# Tuning a minibinder against a bacterial universal stress protein

The target was a bacterial universal stress protein, or possibly one domain of it, from a family associated with surviving harsh conditions.

Target sequence: MIKTILIPTDGSAYSRYAVEYAVDLCAALKADLVLVSVVDVRFDMYDVYSEFHSPVRIEEVIREQMSKALDKQAAEIQGREIKVRKILKVGDVINEILTVVKEEGIDLIVIGTHGRKGVSRFLLGSTTEKLVRSAPCPVLTVRPPEEK

The site included a mostly helical stretch bearing the target's V48, Y49, E51, F52, I58, I62 and Q65, along with a neighbouring region around Y14 and R116. The binder, 93 residues long, faced it mainly with its second, third and fourth helices.

Starting binder: SKDEEQLKKLIKLIAGAIAKIKKMPQSEDQNKIIKQLEDLEAYLKGQKKVDLKKVIKSLQIQLKIAVISNLSDKVIDVIEDLIEKVEEMRKQE

The predicted pose of the binder on its target:
Amino acid sequence: MIKTILIPTDGSAYSRYAVEYAVDLCAALKADLVLVSVVDVRFDMYDVYSEFHSPVRIEEVIREQMSKALDKQAAEIQGREIKVRKILKVGDVINEILTVVKEEGIDLIVIGTHGRKGVSRFLLGSTTEKLVRSAPCPVLTVRPPEEK
Amino acid sequence: SKDEEQLKKLIKLIAGAIAKIKKMPQSEDQNKIIKQLEDLEAYLKGQKKVDLKKVIKSLQIQLKIAVISNLSDKVIDVIEDLIEKVEEMRKQE
Repeated sequence: MIKTILIPTDGSAYSRYAVEYAVDLCAALKADLVLVSVVDVRFDMYDVYSEFHSPVRIEEVIREQMSKALDKQAAEIQGREIKVRKILKVGDVINEILTVVKEEGIDLIVIGTHGRKGVSRFLLGSTTEKLVRSAPCPVLTVRPPEEK
Repeated sequence: SKDEEQLKKLIKLIAGAIAKIKKMPQSEDQNKIIKQLEDLEAYLKGQKKVDLKKVIKSLQIQLKIAVISNLSDKVIDVIEDLIEKVEEMRKQE
């Protein structure tokens, strides 16, 4: 029985198709939705910004923007008859997602296969591939709708 | 001279991207991206040579911020095109 569905999202318009699919699925199954965003520490904060600005500062900028995007995305779906939770993590993307799966008792992961619209590509990204191979629960991949 | 030519080309590419974005409808989040690109341009003008890998990483961070801030496809396209052009410069090294 699927009671809780997790969808990794960056809060962007490019993730919307997968989030909307997960929302519709939760509504149909009477399941709860967990939105998770991960600030990827491999977004190396010691690059050019270590020559201009503090690396802590750029991580904080990204964290703030992701938190705002996640809040907005969660608010846009609160009007649906589903329970929505949002979780923001900082760290290795795969490890943090898998940690949430265990901690929240996730029954299904929904994940999009594409990051940006306008490109008809059917590729598993490195994140998607790793999740499919590593997740302790089923993973449902969602393709973007065709764009014309 | 080779390093200086590369640096001048890079600065010109960044300035061009800034100009393109400034012609688009403005927003607070878009202005933050412009400011970051202007800071990078100003930093590079003070240098004699540049590590293109670091520049690419900086631009990728700006791209990520633009995407999560839901800036227009046109703004995102400008940043992506800039990254591609700098990557082409790096591969010629």

Every structure and outcome described here came from computation, and none from experiment. A script chose the replacements, and each variant was compared with the baseline, meaning the best design up to that point.

## Q to D at position 62

In the third helix, the binder's Q62 formed a hydrogen bond with the target's Y49. Replacing it with aspartate raised predicted affinity, and the variant became the baseline.

D62 kept the hydrogen bond and also packed against Y49. A carboxylate is a good acceptor for a tyrosine hydroxyl, and the shorter side chain may have allowed a closer fit.

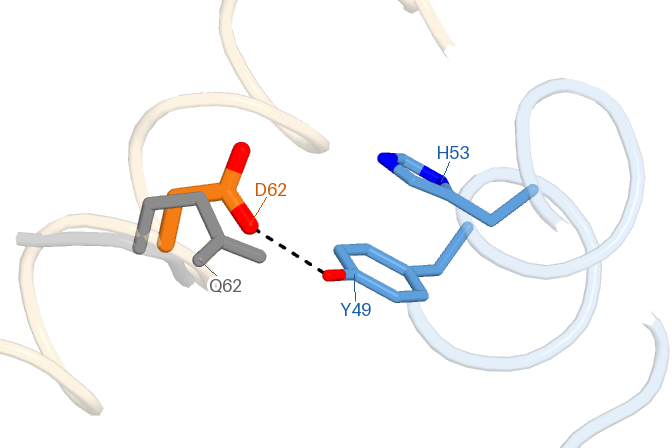
Q to D at binder position 62 beside target Y49 and H53, with the old side chain gray, the new one orange and target residues blue. In every panel, a dashed line is a polar contact in that particular model; a bond that most other predictions lack is treated as absent in the text.

## I to Y at position 61

Next door, the binder's I61 rested against the target's M45, Y49 and I58. The tyrosine variant underperformed in silico, so isoleucine stayed.

Y61 hydrogen-bonded to the backbone of target F43 and packed on I58 and I62, but no longer on M45 or Y49. The binder's Q36 also lost its hydrogen bonds to the target. The larger ring probably fitted this hydrophobic patch poorly and disturbed its neighbours.

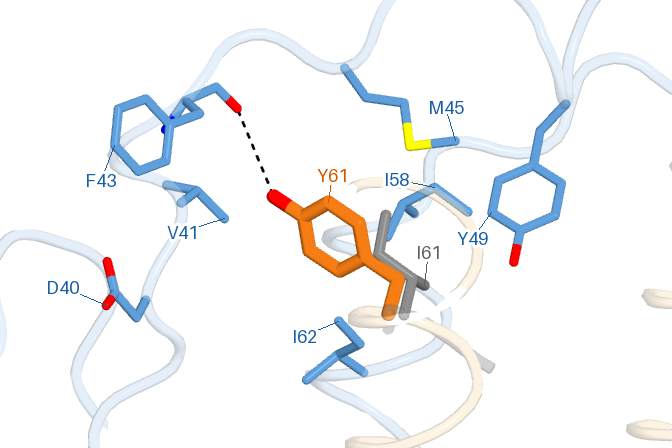
I to Y at binder position 61, among target residues including F43, M45, Y49, I58 and I62.

## Q to Y at position 36

From the second helix, the binder's Q36 hydrogen-bonded to the target's Y49 and lay against H53, which it also bonded through its backbone. With tyrosine here, the design outperformed the baseline in silico and took its place.

Y36 gave up the hydrogen bond to Y49, packed on Y49 and I58, and retained the backbone bond to H53. The binder's D39 gained a hydrogen bond to the backbone of target S54. Covering nonpolar surface with a ring was apparently worth more than the polar contact it displaced.

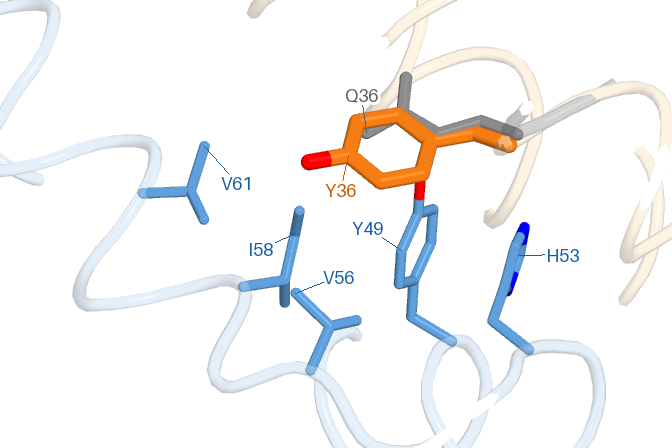
Q to Y at binder position 36, with target Y49, H53, V56, I58 and V61.

## V to E at position 67

The binder's V67, late in the third helix, packed against the target's Y14. Predicted affinity fell with glutamate, and the replacement was dropped.

E67 left Y14 and only grazed the target's S12 and R116. A new salt bridge between binder K64 and target D10 did not compensate. The likely cost was exchanging a hydrophobic contact for a charge without a firm partner.

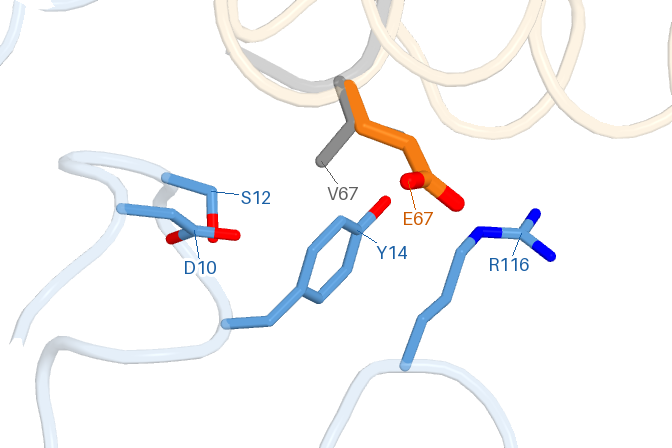
V to E at binder position 67, near target D10, S12, Y14 and R116.

## K to P at position 32, L to Y at position 40 and I to T at position 61

In the baseline, the binder's K32 only brushed the target's Q65, L40 packed on F52, and I61 sat against M45, Y46 and Y49. Together, the three replacements lowered predicted affinity sharply, and the variant was set aside.

P32 had no consistent target contact, Y40 packed on V48 and F52, and T61 scarcely reached I58. Proline can disrupt a helix, and threonine offers less hydrophobic surface than isoleucine. Either could have contributed, but the effects could not be separated.

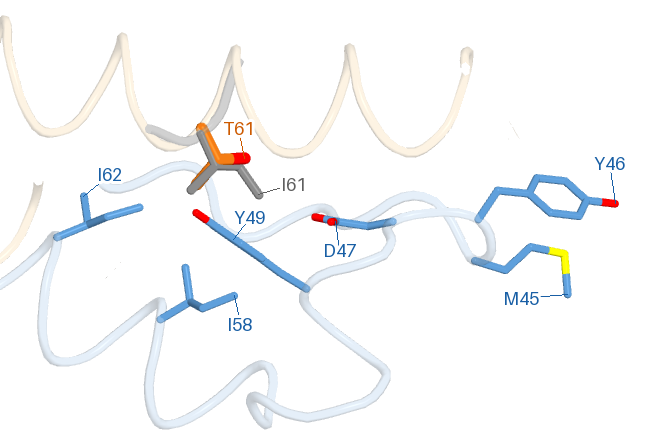
I to T at binder position 61, among target residues including M45, Y46, Y49 and I58.

## Y to Q at position 36, Y to V at position 43 and S to Y at position 58

The binder's Y36 packed on the target's Y49 and I58, with a backbone bond to H53. Binder Y43 hydrogen-bonded to E51 and lay against E51 and F52, while binder S58 touched F52. This variant underperformed in silico by a wide margin and was discarded.

Q36 made just a hydrogen bond to Y49, V43 kept only F52, and the new Y58 packed on the target's V48, Y49 and F52. Binder D62 lost its packing on Y49. Undoing the earlier gain at position 36 probably explained part of the decline, though the other replacements may have added to it.

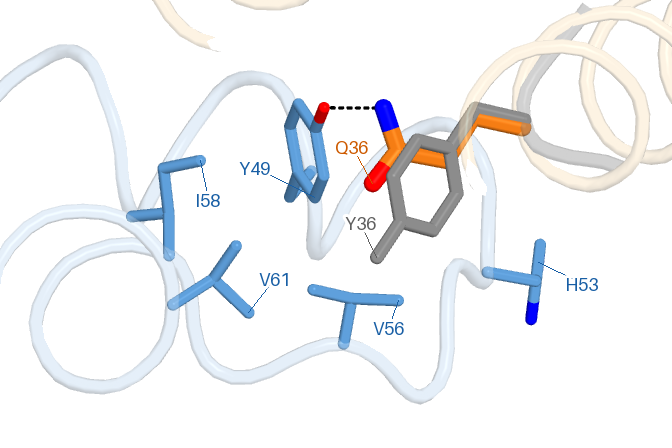
Y to Q at binder position 36, with target Y49, H53, V56, I58 and V61.

## Y to H at position 43

The binder's Y43, with its hydrogen bond to target E51 and packing on E51 and F52, was next changed alone. Histidine left predicted affinity essentially unchanged, and the baseline kept tyrosine.

H43 packed on F52 and hydrogen-bonded to the backbone of E51. A smaller polar ring seemed able to do much the same job.

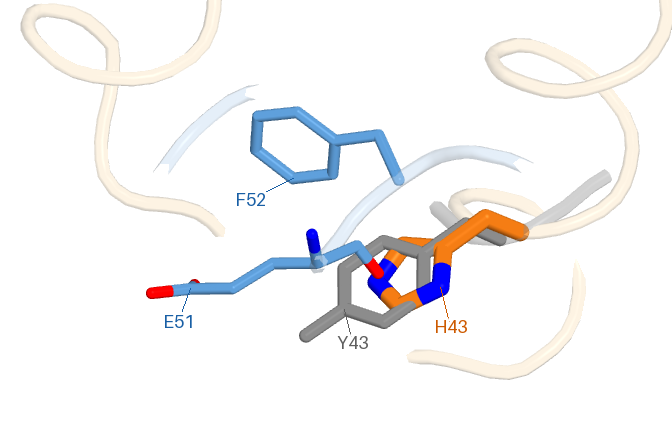
Y to H at binder position 43, beside target E51 and F52.

## D to N at position 29, Y to F at position 43 and D to F at position 62

Each original binder residue made a hydrogen bond to the target: D29 to Q65, Y43 to E51 and D62 to Y49. The latter two also packed against the target. A large fall in predicted affinity followed, and none of the replacements was kept.

N29 hardly met Q65, F43 retained only packing on target F52, and F62 found no stable contact. Losing these hydrogen bonds together was a plausible cause, although no single loss could be blamed.

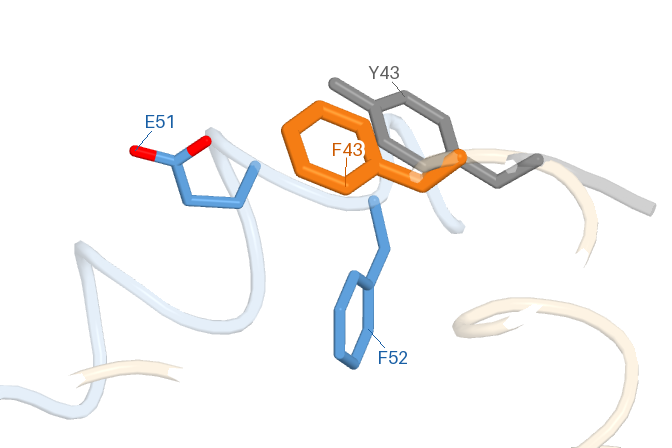
Y to F at binder position 43, beside target E51 and F52.

## Y to K at position 36, D to K at position 62 and K to F at position 64

The binder's Y36 and D62 both engaged the target's Y49, with Y36 also contacting H53 and I58, while binder K64 packed on target I62. In silico, the variant greatly underperformed the baseline, which stayed in place.

The binder shifted on the target. K36 only skimmed target V61, and K62 had no lasting partner. F64 packed on the target's D10, I62, M66 and F122, yet this did not rescue the design. Removing two supports around Y49 may have loosened the original arrangement, though the new ring could also have driven the shift.

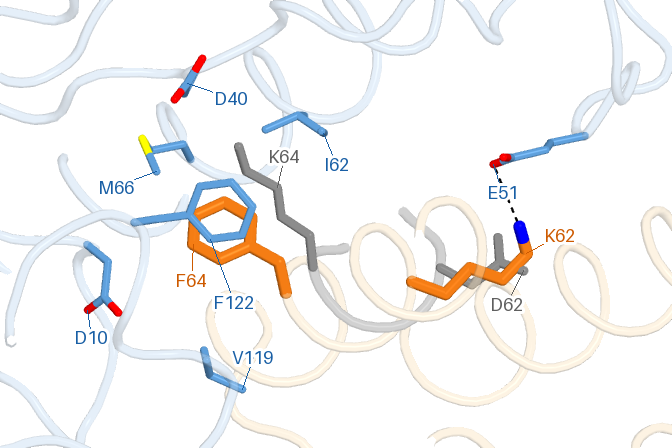
K to F at binder position 64 and D to K at position 62, with target residues including D10, I62, M66 and F122.

## K to V at position 54

Early in the third helix, the binder's K54 packed on the target's V48 and F52 and formed a salt bridge with E51. Valine lowered predicted affinity and was not adopted.

V54 preserved the packing on V48 and F52 but could not pair with E51. Lysine offers both a hydrocarbon stem and a charged tip, and this result suggested that the tip mattered.

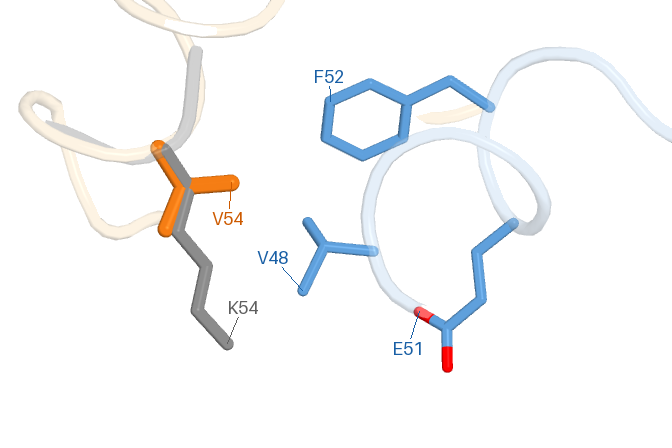
K to V at binder position 54, with target V48, E51 and F52.

## K to R at position 32, L to Y at position 40 and K to W at position 57

The binder's K32 lay at the fringe of the target's Q65, L40 packed on F52, and K57 formed a salt bridge with D44. This combination outperformed the baseline in silico, and all three replacements were carried forward.

R32 remained marginal, near target V61 and Q65. Y40 packed on both F52 and H53, while W57 traded the salt bridge for packing on M45. Broader aromatic contact was a reasonable explanation, but no replacement was tested alone. Y40 had also appeared in a much poorer variant, a reminder that a combination says little about any one member.

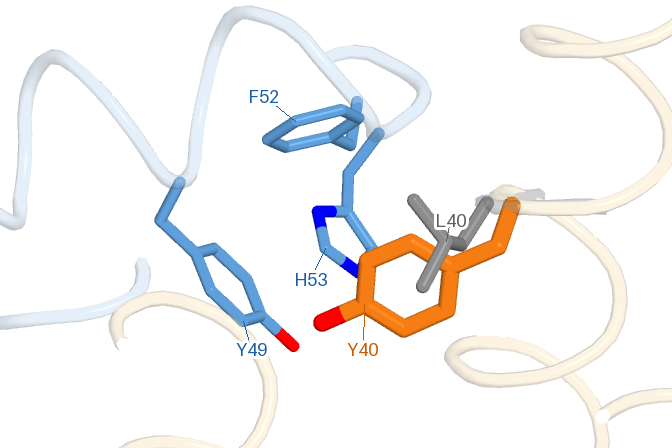
L to Y at binder position 40, with target Y49, F52 and H53.

## K to S at position 54

In the new baseline, the binder's K54 packed on the target's V48, E51 and F52 and still made its salt bridge to E51. With serine, predicted affinity fell, so lysine remained.

Binder S54 touched only F52. As with valine, the salt bridge disappeared, along with the bond from binder D39 to the backbone of target S54. Both results pointed toward a need for reach and positive charge.

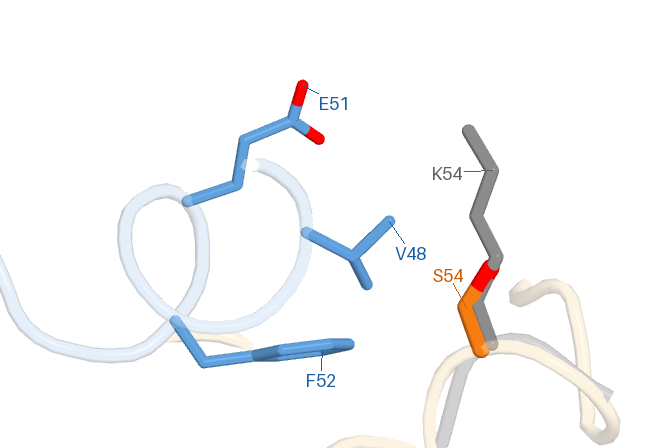
K to S at binder position 54, with target V48, E51 and F52.

## Y to F at position 36

The binder's Y36 now packed on the target's H53, V56 and I58, with its backbone still bonded to H53. Phenylalanine performed about equally in silico, and tyrosine was retained.

F36 kept those contacts and also touched Y49. Since the two residues differ only by a hydroxyl, the ring itself probably supplied the advantage over glutamine.

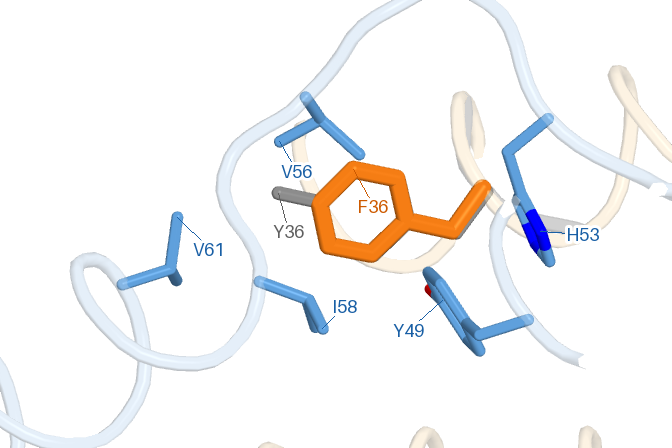
Y to F at binder position 36, with target Y49, H53, V56, I58 and V61.

## Y to L at position 43, I to F at position 61 and V to E at position 67

The binder's Y43 packed on the target's E51 and F52, I61 on M45 and Y49, and V67 on Y14. Predicted affinity fell steeply, and the baseline was unchanged.

The binder could not be placed on the target with confidence, leaving no reliable contacts to interpret. Glutamate at position 67 and a different aromatic residue at position 61 had each been unfavorable alone, so such penalties may have accumulated.

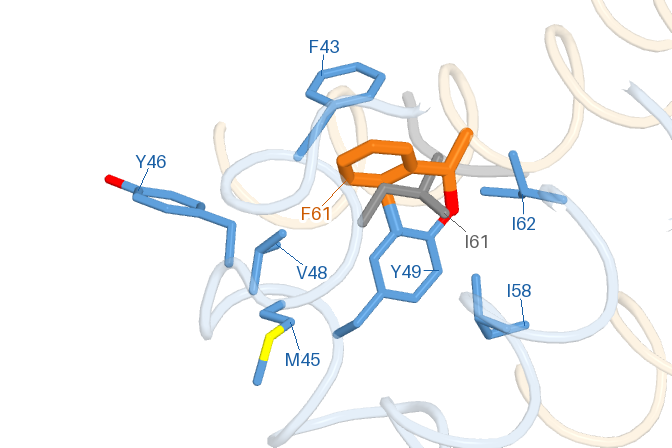
I to F at binder position 61, among target residues including M45, Y49, I58 and I62.

## K to R at position 54

The binder's K54, packed on target V48, E51 and F52 and charge-paired with E51, was changed to arginine. Predicted affinity held roughly level, and the baseline kept lysine.

R54 maintained the salt bridge and the packing on V48 and F52. Alongside the valine and serine results, this suggested that either long, positive side chain suited the position.

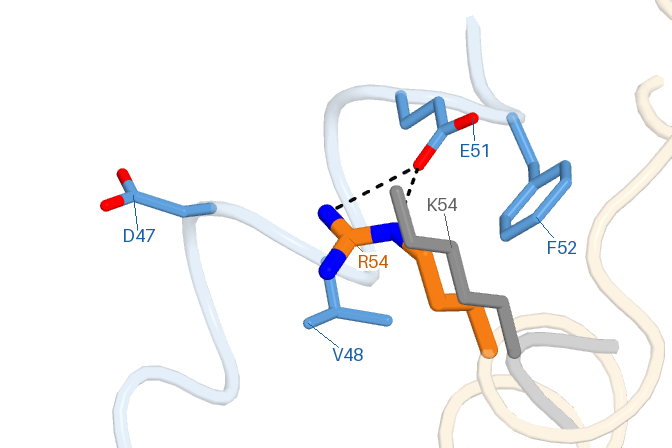
K to R at binder position 54, with target D47, V48, E51 and F52.

## The best design

The best design carried R32, Y36, Y40, W57 and D62 as its changes from the start. It far outperformed the starting binder in silico, and its interface was predicted with confidence.

Final binder: SKDEEQLKKLIKLIAGAIAKIKKMPQSEDQNRIIKYLEDYEAYLKGQKKVDLKKVIWSLQIDLKIAVISNLSDKVIDVIEDLIEKVEEMRKQE

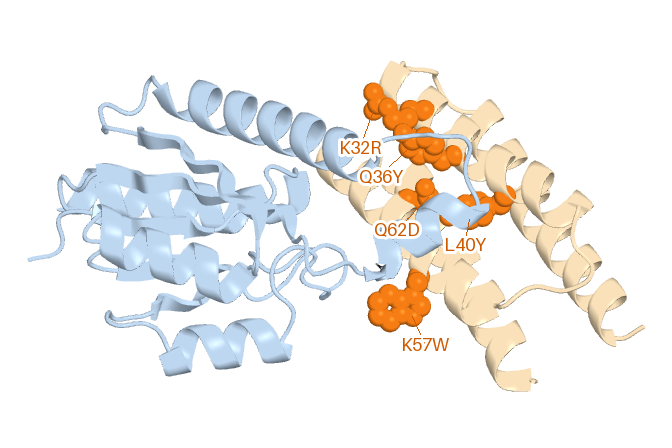
The whole final complex, with the target pale blue, the binder pale orange and side chains that differ from the start as orange spheres.

## What this target wants from a binder

The predictions favored close packing around the target's Y49, F52, H53 and I58, supported by well-placed polar contacts. On the binder, that meant tyrosine or phenylalanine at position 36, aspartate at 62 facing target Y49, and lysine or arginine at 54 facing target E51. Tyrosine and histidine both served at position 43, while the aliphatic I61 and V67 were best left in place. Binder Y40 and W57 were favored only as a group with R32.

Farther along, the binder's N70, D73 and I76 met the target's S12 to Y14 region, and binder D73, D77 and E80 paired with a positive patch formed by target R116, K117 and R121. These positions were never varied, so their importance was inferred from the modelled contacts alone.

The predictions argued against short, uncharged residues at binder position 54, tyrosine at 61 and glutamate at 67. They also disfavored combinations that stripped away contacts around the target's Y49, even when a bulky side chain found new packing elsewhere.